Target, thioredoxin from Eubacteriales: MVKKINSSEFEQVKNNKAIIVDFSAEWCGPCKMLAPVMEQLSDEITDVEFYNIDVDENPDLAREYRIMNIPAVIAIKGGQVAGQQIGLVSKDDMKGFIDGVF

Starting design, an 82-residue minibinder: GIPSLDARRLWREFSREYEFTLNNIAYAFRANPNDEELRRAAKEKLFRVFKKFVKEKADYSDEEIRKVFDKLWDEWLRRELN

Backbone model:
Amino acid sequence: MVKKINSSEFEQVKNNKAIIVDFSAEWCGPCKMLAPVMEQLSDEITDVEFYNIDVDENPDLAREYRIMNIPAVIAIKGGQVAGQQIGLVSKDDMKGFIDGVF
Amino acid sequence: GIPSLDARRLWREFSREYEFTLNNIAYAFRANPNDEELRRAAKEKLFRVFKKFVKEKADYSDEEIRKVFDKLWDEWLRRELN
Repeated sequence: MVKKINSSEFEQVKNNKAIIVDFSAEWCGPCKMLAPVMEQLSDEITDVEFYNIDVDENPDLAREYRIMNIPAVIAIKGGQVAGQQIGLVSKDDMKGFIDGVF
Repeated sequence: GIPSLDARRLWREFSREYEFTLNNIAYAFRANPNDEELRRAAKEKLFRVFKKFVKEKADYSDEEIRKVFDKLWDEWLRRELN
């Protein structure tokens, strides 16, 4: 399950062991195409927490993580950025990214 | 209406805080130059965000804010996509 969160909720989870954050926007077609991929992976990879953050509603987080192109998937390991995947990719490529970081 | 000097100050402050939001929108518009629905959806989302931003700083009506936004959005769009 991918959980949509805001800046306040992100502060509560950002230091967890393994999280994946999908930065997106409502108007972003490729983001909408990636969302079901992230949902499927969240059901398959159960030791990683999956979140979604709207960049238009959370400009402070978009700035902090320098989100300049969406969709952007950021892997965070114990509060440290461990990798990023920019743009729409296949489920296999996204899985490879997540497996390679954690 | 919102005085022109105040409108430009509000847009400048908004643009600075939402720099990454605007960059993402501009990127999407350049990648999809003929997508009318994308332009409509992004503009309307950004208006909602801009309105919240203005309401936190000043007591302007929704109509006044819409008028300023439409003008400054058009100016921004021309600059970004010319």

The site lay mostly on the target's loops. It included the aromatic side chain of W27, an acidic cluster of E26, D54, D56 and E57, and the stretch from I67 to I70, bordered by a helix carrying P59, A62 and R63. The binder met this surface with two helices. The first ran past the target's helix and I67–I70 loop to W27, and the second faced W27 and the acidic cluster.

All structures and binding outcomes described here were computed, and none was measured. Each variant was compared with its parent, the best design up to that point, and all mutations were in the binder.

## Variant 1: K45→N

Predicted affinity fell sharply with K45→N. In the parent, the lysine lay against target W27 and D56 and formed salt bridges with E26, D54 and E57. The variant could not be placed reliably on the target. Asparagine is shorter and neutral, so it probably lacked both the reach and the charge to engage the acidic cluster. K45 was kept.

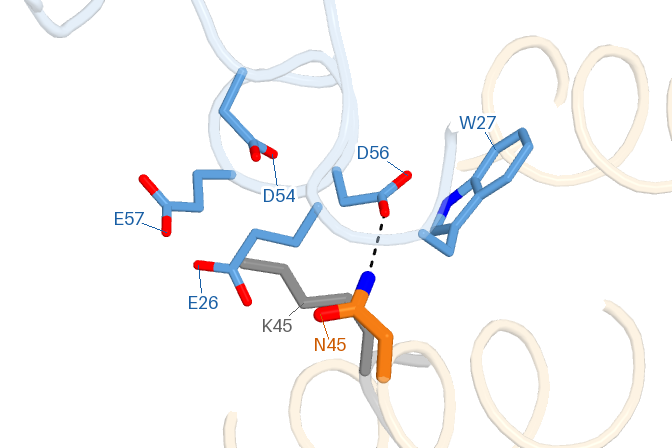
K45→N, with the old side chain in gray, the new one in orange, and target E26, W27, D54, D56 and E57 in blue. Only one of the repeated predictions is pictured each time, with dashes for its possible hydrogen bonds; the text counts only contacts that most of the models share.

## Variant 2: N24→F

N24→F lowered predicted affinity and was dropped. The asparagine had touched target W27 and I70 and hydrogen-bonded to the backbone of I67 and N69. Phenylalanine rested against target W27, V55, I67 and M68 without those bonds, and binder F20 lost contact with target R66. The packing of this bulky, rigid ring apparently did not repay the losses.

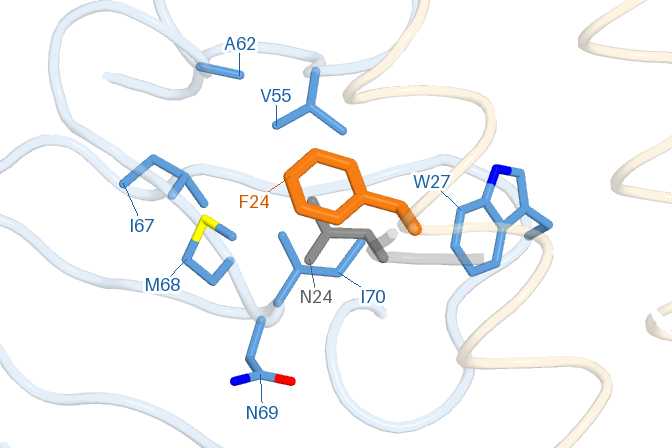
N24→F among target W27, V55, A62 and I67 through I70.

## Variant 3: A42→L and K45→Y

Together, A42→L and K45→Y caused a large fall in predicted affinity, and the parent stayed. No dependable bound structure emerged. Tyrosine removed the charge facing the target's acidic cluster, while leucine added bulk where alanine had sat against target W27. The lost charge was a plausible cause given variant 1, but the two effects could not be separated.

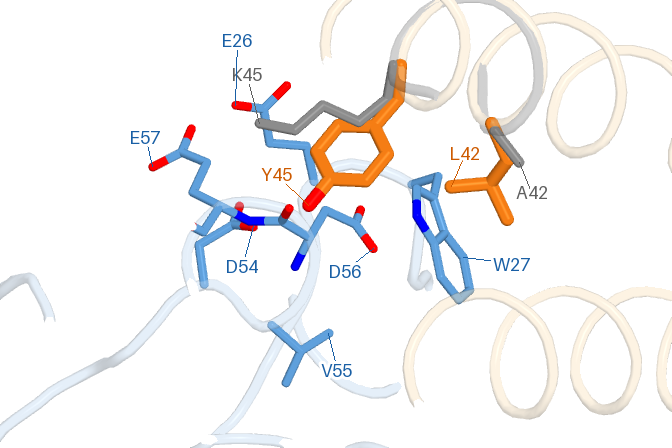
A42→L and K45→Y laid onto the parent's pose, near target E26, W27 and D54 through E57.

## Variant 4: E17→H and A42→L

With E17→H and A42→L, predicted affinity dropped steeply, and neither was kept. The variant's position on the target was uncertain. Binder E17 had made a backbone hydrogen bond with target R63, and binder A42 had touched target W27. Since the binder still had K45, crowding by leucine became a stronger suspect, although histidine could also have been responsible.

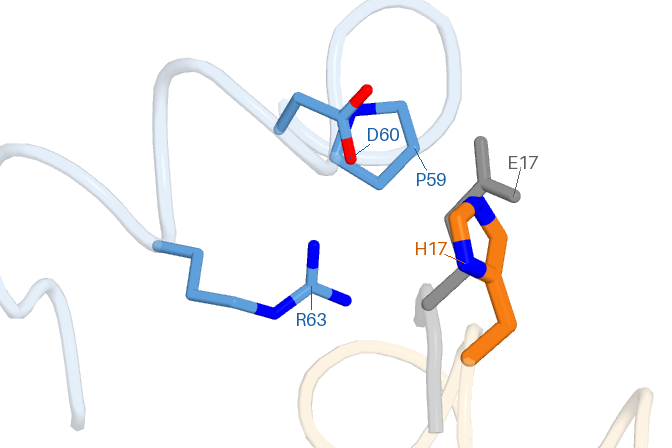
E17→H beside target P59, D60 and R63.

## Variant 5: T21→N and A42→M

The pair T21→N and A42→M fell far below the parent in predicted affinity and was discarded. Threonine had hydrogen-bonded to the backbone of target V55 and leaned on D56, but the variant gave no trustworthy complex for comparison. Asparagine may have misplaced the polar group, or methionine may have been too large beside target W27.

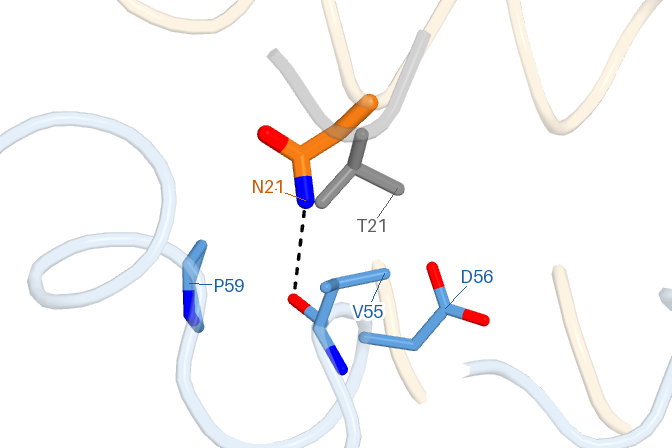
T21→N beside target V55, D56 and P59.

## Variant 6: I25→L

Predicted affinity fell with I25→L, so isoleucine stayed. Both side chains touched target W27, and the differences appeared elsewhere. Binder F20 lost target R66, binder N24 lost its hydrogen bond to the target's I67 backbone, and binder A41 drew away from W27. Moving the side chain's branch point may have shifted how both helices sat, even with hydrophobicity preserved.

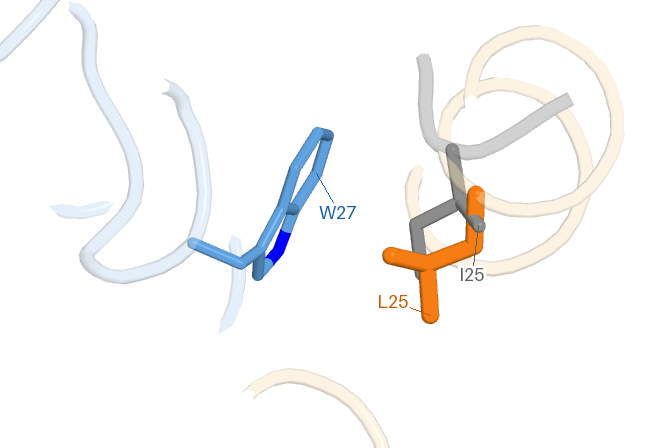
I25→L against target W27.

## Variant 7: Y27→K

Y27→K raised predicted affinity, and this variant became the parent. The binder's tyrosine had only grazed target N69, whereas lysine hydrogen-bonded to the backbone of target M68. A flexible chain ending in an amine can reach a loop's backbone carbonyl, which may have helped. So might the removal of a large ring that made little contact.

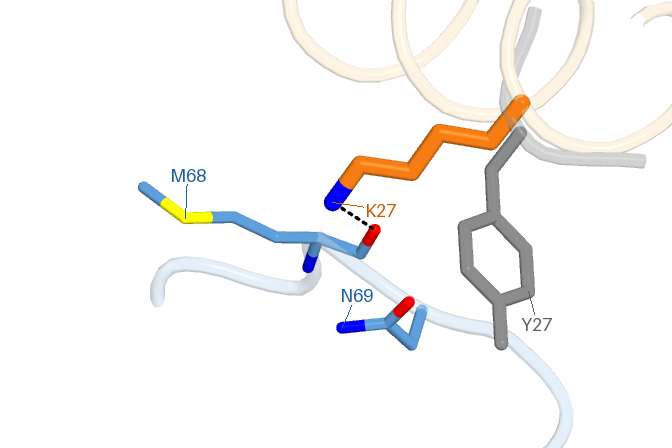
Binder Y27→K beside target M68 and N69.

## Variant 8: F20→V and N24→D

Combining F20→V with N24→D sent predicted affinity far down, and the parent was retained. The binding arrangement could not be modelled with confidence. Binder F20 had covered target A62, R63, R66 and M68, while binder N24 had bonded to the backbone of target I67 and N69. Valine offers less surface, and aspartate replaces a hydrogen-bond donor with a negative charge. This variant alone could not show which mattered.

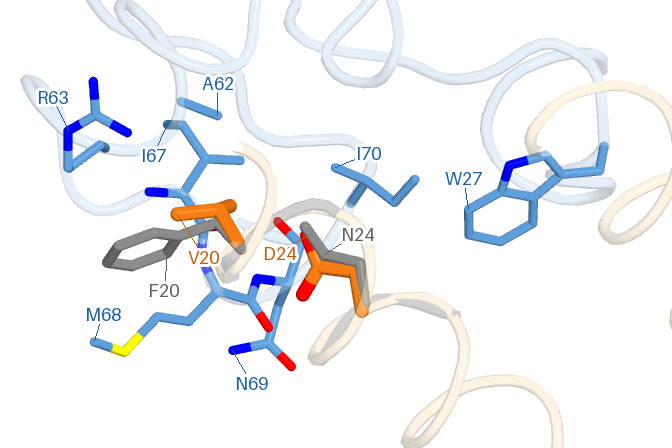
F20→V and N24→D laid onto the parent's pose, with target W27, A62, R63 and I67 through I70.

## Variant 9: F20→V

On its own, F20→V produced a large rise in predicted affinity and was carried forward. Valine kept contact with target A62 and R63, gave up R66 and M68, and picked up I67. The compact side chain may have fitted better between the target's helix and loop.

This result also implicated N24→D in variant 8, which differed from this design only at that position. A carboxylate was probably poorly suited to a spot near backbone carbonyls and hydrophobic side chains.

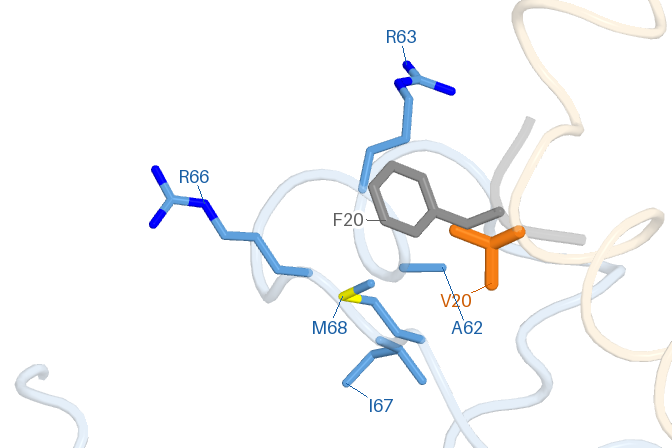
F20→V among target A62, R63, R66, I67 and M68.

## Variant 10: I25→A and L38→P

A steep fall in predicted affinity followed I25→A and L38→P, and both were dropped. Alanine still reached target W27, but proline hardly did, and binder N24 and K45 also lost their hold on that ring. New hydrogen bonds from binder T21 and N24 to the backbone of target V55 and I70, respectively, did not compensate. Nor did a contact between binder L46 and target D56. Thinner packing around W27 was a likely cause, and proline may also have disturbed the second helix.

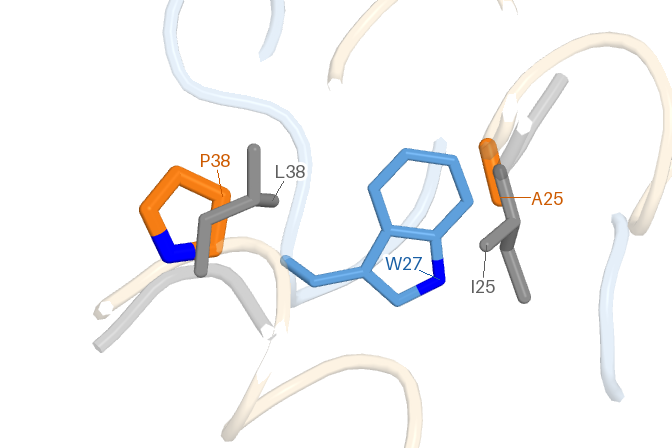
I25→A and L38→P around target W27.

## Variant 11: A42→W and K45→N

Predicted affinity was far lower with A42→W and K45→N, leaving the parent in place. No reliable placement was found. K45→N had already been very costly alone in the starting design, so the lost salt bridges could have explained the result. Tryptophan might also have collided with target W27, but its share was unknown.

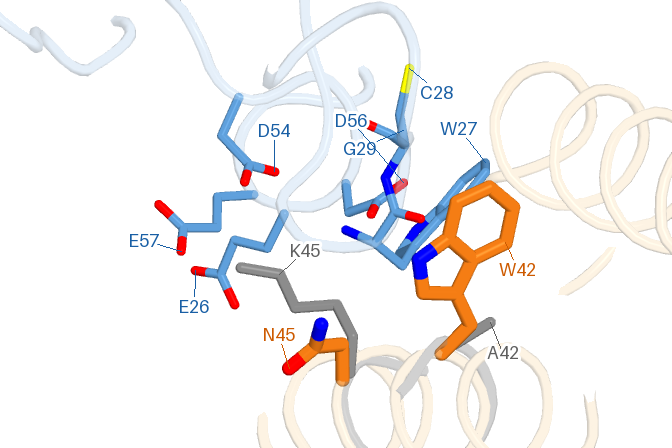
A42→W and K45→N laid onto the parent's pose, near target E26 through G29, D54, D56 and E57.

## Variant 12: A41→Y

A41→Y reduced predicted affinity and was not kept. In the parent, alanine only brushed target W27. Tyrosine pressed against target E26 and W27, and binder N24 gained a hydrogen bond to the target's I70 backbone. These added contacts did not explain the fall.

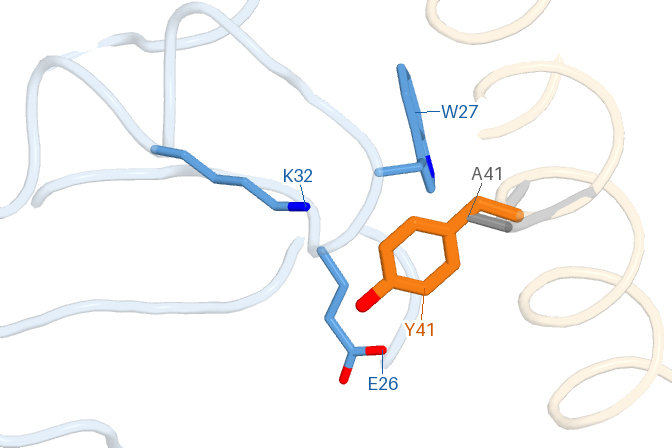
A41→Y beside target E26, W27 and K32.

## Variant 13: T21→S and N24→L

Predicted affinity rose with T21→S and N24→L, and both passed into the new parent. Serine preserved the hydrogen bond that threonine had been making to target D56, though packing on D56 from binder positions 21 and 49 was lost. In the outgoing parent, N24 touched target W27 and I70 but no longer showed its earlier backbone bonds. Leucine kept those neighbours and added target V55, M68 and N69.

Leucine may have filled this space more comfortably than the phenylalanine of variant 2. However, the parents differed, and neither mutation was tried alone, so the gain belonged to the pair.

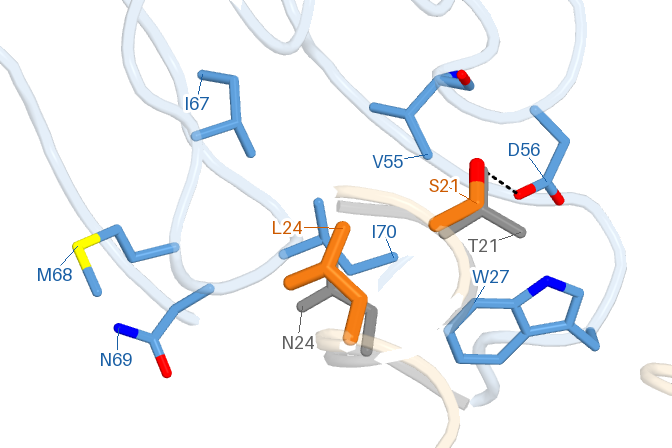
T21→S and N24→L with target W27, V55, D56 and I67 through I70.

## Variant 14: L24→G

With L24→G, predicted affinity fell, and leucine was retained. Its contacts with target W27, V55, M68, N69 and I70 shrank to a glancing touch on W27. Binder V20 also lost target R63, although binder V49 regained D56. Glycine probably left the space unfilled and may have loosened the helix, supporting a packing role for leucine.

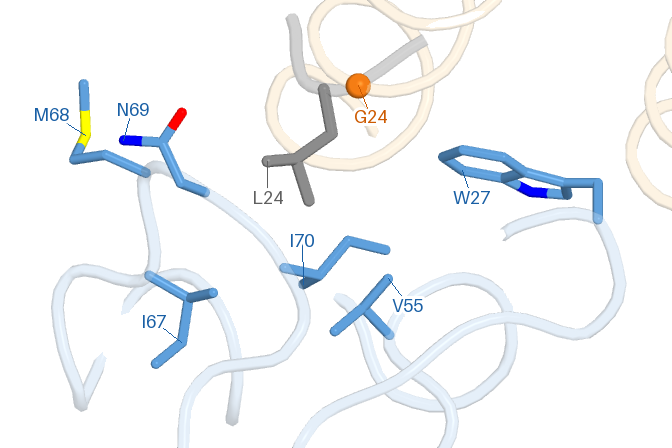
L24→G among target W27, V55 and I67 through I70.

## Variant 15: R48→M

R48→M left predicted affinity about the same, and the parent stood. Arginine's salt bridge to target E26 disappeared, and methionine found no consistent partner. Binder K45 also lost its bridge to target D54. These charge pairs seemed dispensable, perhaps because K45 still engaged target E26 and E57.

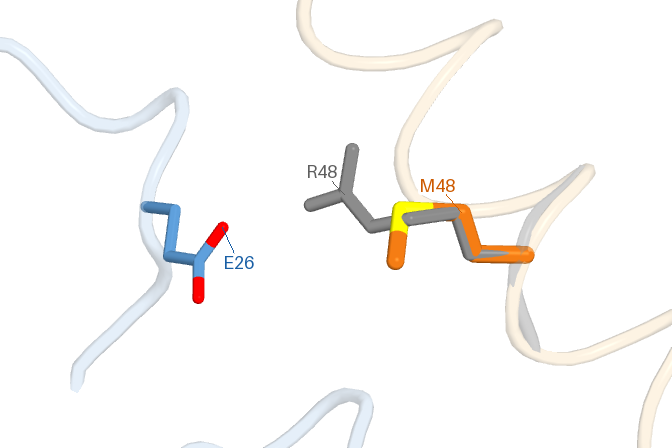
R48→M beside target E26.

## Variant 16: K27→S

Predicted affinity held steady with K27→S, which was not adopted. Serine made no lasting contact in place of lysine's bond to the target's M68 backbone, while binder V49 gained contact with target D56. This suggested that the rise in variant 7 owed more to removing tyrosine than to forming that hydrogen bond.

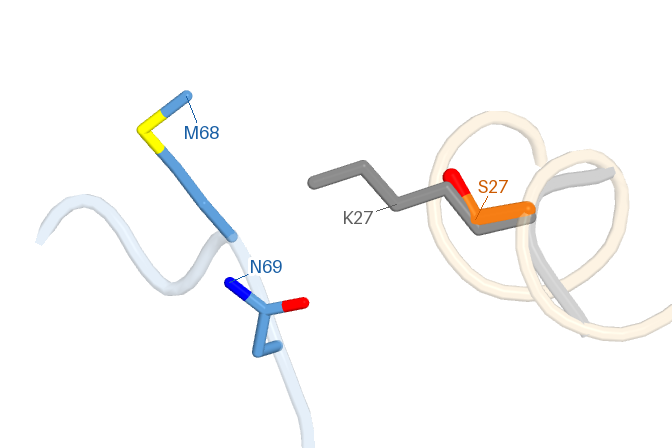
Binder K27→S beside target M68 and N69.

## Variant 17: Y18→R

Y18→R made little difference to predicted affinity, so tyrosine stayed. Arginine lay against target P59, as tyrosine had, and added a hydrogen bond to the backbone of target D56. The cost of ordering a long side chain and displacing water may have offset the new bond.

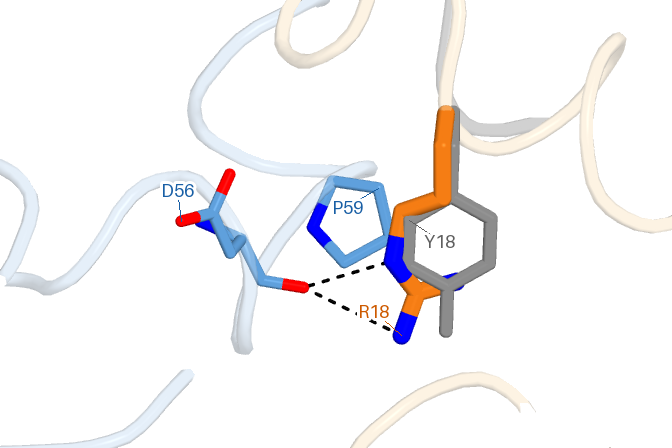
Y18→R beside target D56 and P59.

## Variant 18: Y18→Q

After Y18→Q, predicted affinity was essentially unchanged, and the parent was kept. Glutamine also touched target P59 and bonded to the D56 backbone, while binder S21 and V49 gained packing on D56. Tyrosine, arginine and glutamine all covered P59, which may have been all this position needed to do.

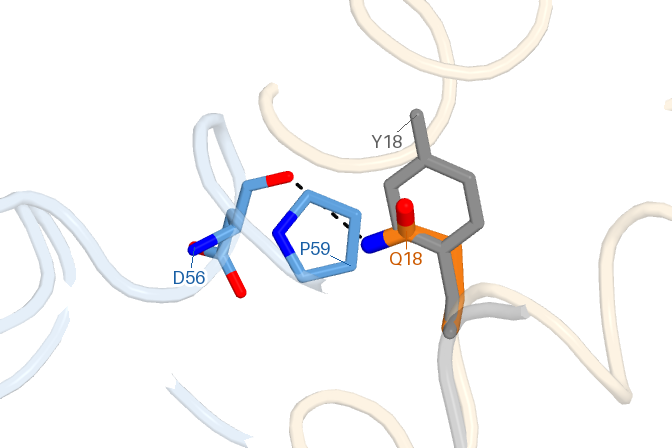
Y18→Q beside target D56 and P59.

## The resulting design

The best design overall was variant 13, carrying F20→V, T21→S, N24→L and Y27→K. Its predicted affinity was far above that of the start, and its interface was modelled with confidence.

Final sequence: GIPSLDARRLWREFSREYEVSLNLIAKAFRANPNDEELRRAAKEKLFRVFKKFVKEKADYSDEEIRKVFDKLWDEWLRRELN

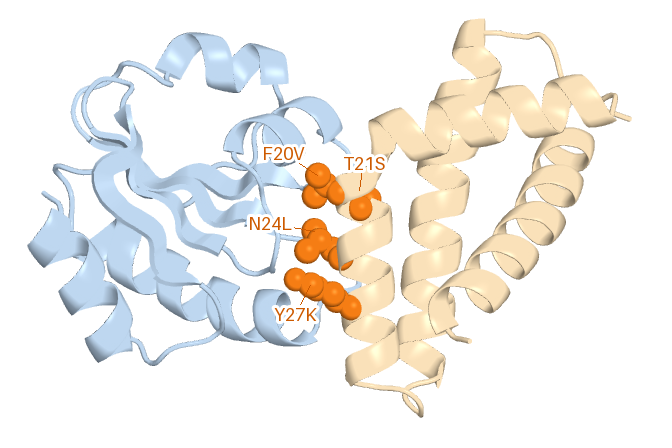
The whole final complex, with the target in pale blue, the binder in pale orange and the side chains that differ from the start as orange spheres.

## What this target wants from a binder

The predictions favored a long, positively charged side chain at binder position 45, where lysine lay along target W27 and paired with E26, D54 and E57. They also favored a close hydrophobic surround for W27, supplied by binder L24, I25, A28, L38, A41 and A42. Shape mattered there: isoleucine did better than leucine at 25, and alanine better than tyrosine at 41. Every enlargement of A42 fared badly, though always alongside another mutation.

Along the binder's first helix, the preferred combination was compact valine at 20 against target A62, R63 and I67, a small hydroxyl side chain at 21 bonding to target D56, and leucine at 24 between target W27 and the M68–I70 stretch. Binder positions 18 and 48 tolerated the replacements tried, and lysine and serine served about equally at 27.

The predictions argued against neutralizing binder K45, placing aspartate or glycine at 24, and combining alanine at 25 with proline at 38. They also disfavored the aromatic rings tried at binder positions 20, 24, 27 and 41. Well-fitted side chains appeared to count for more at this site than added bulk or extra hydrogen bonds.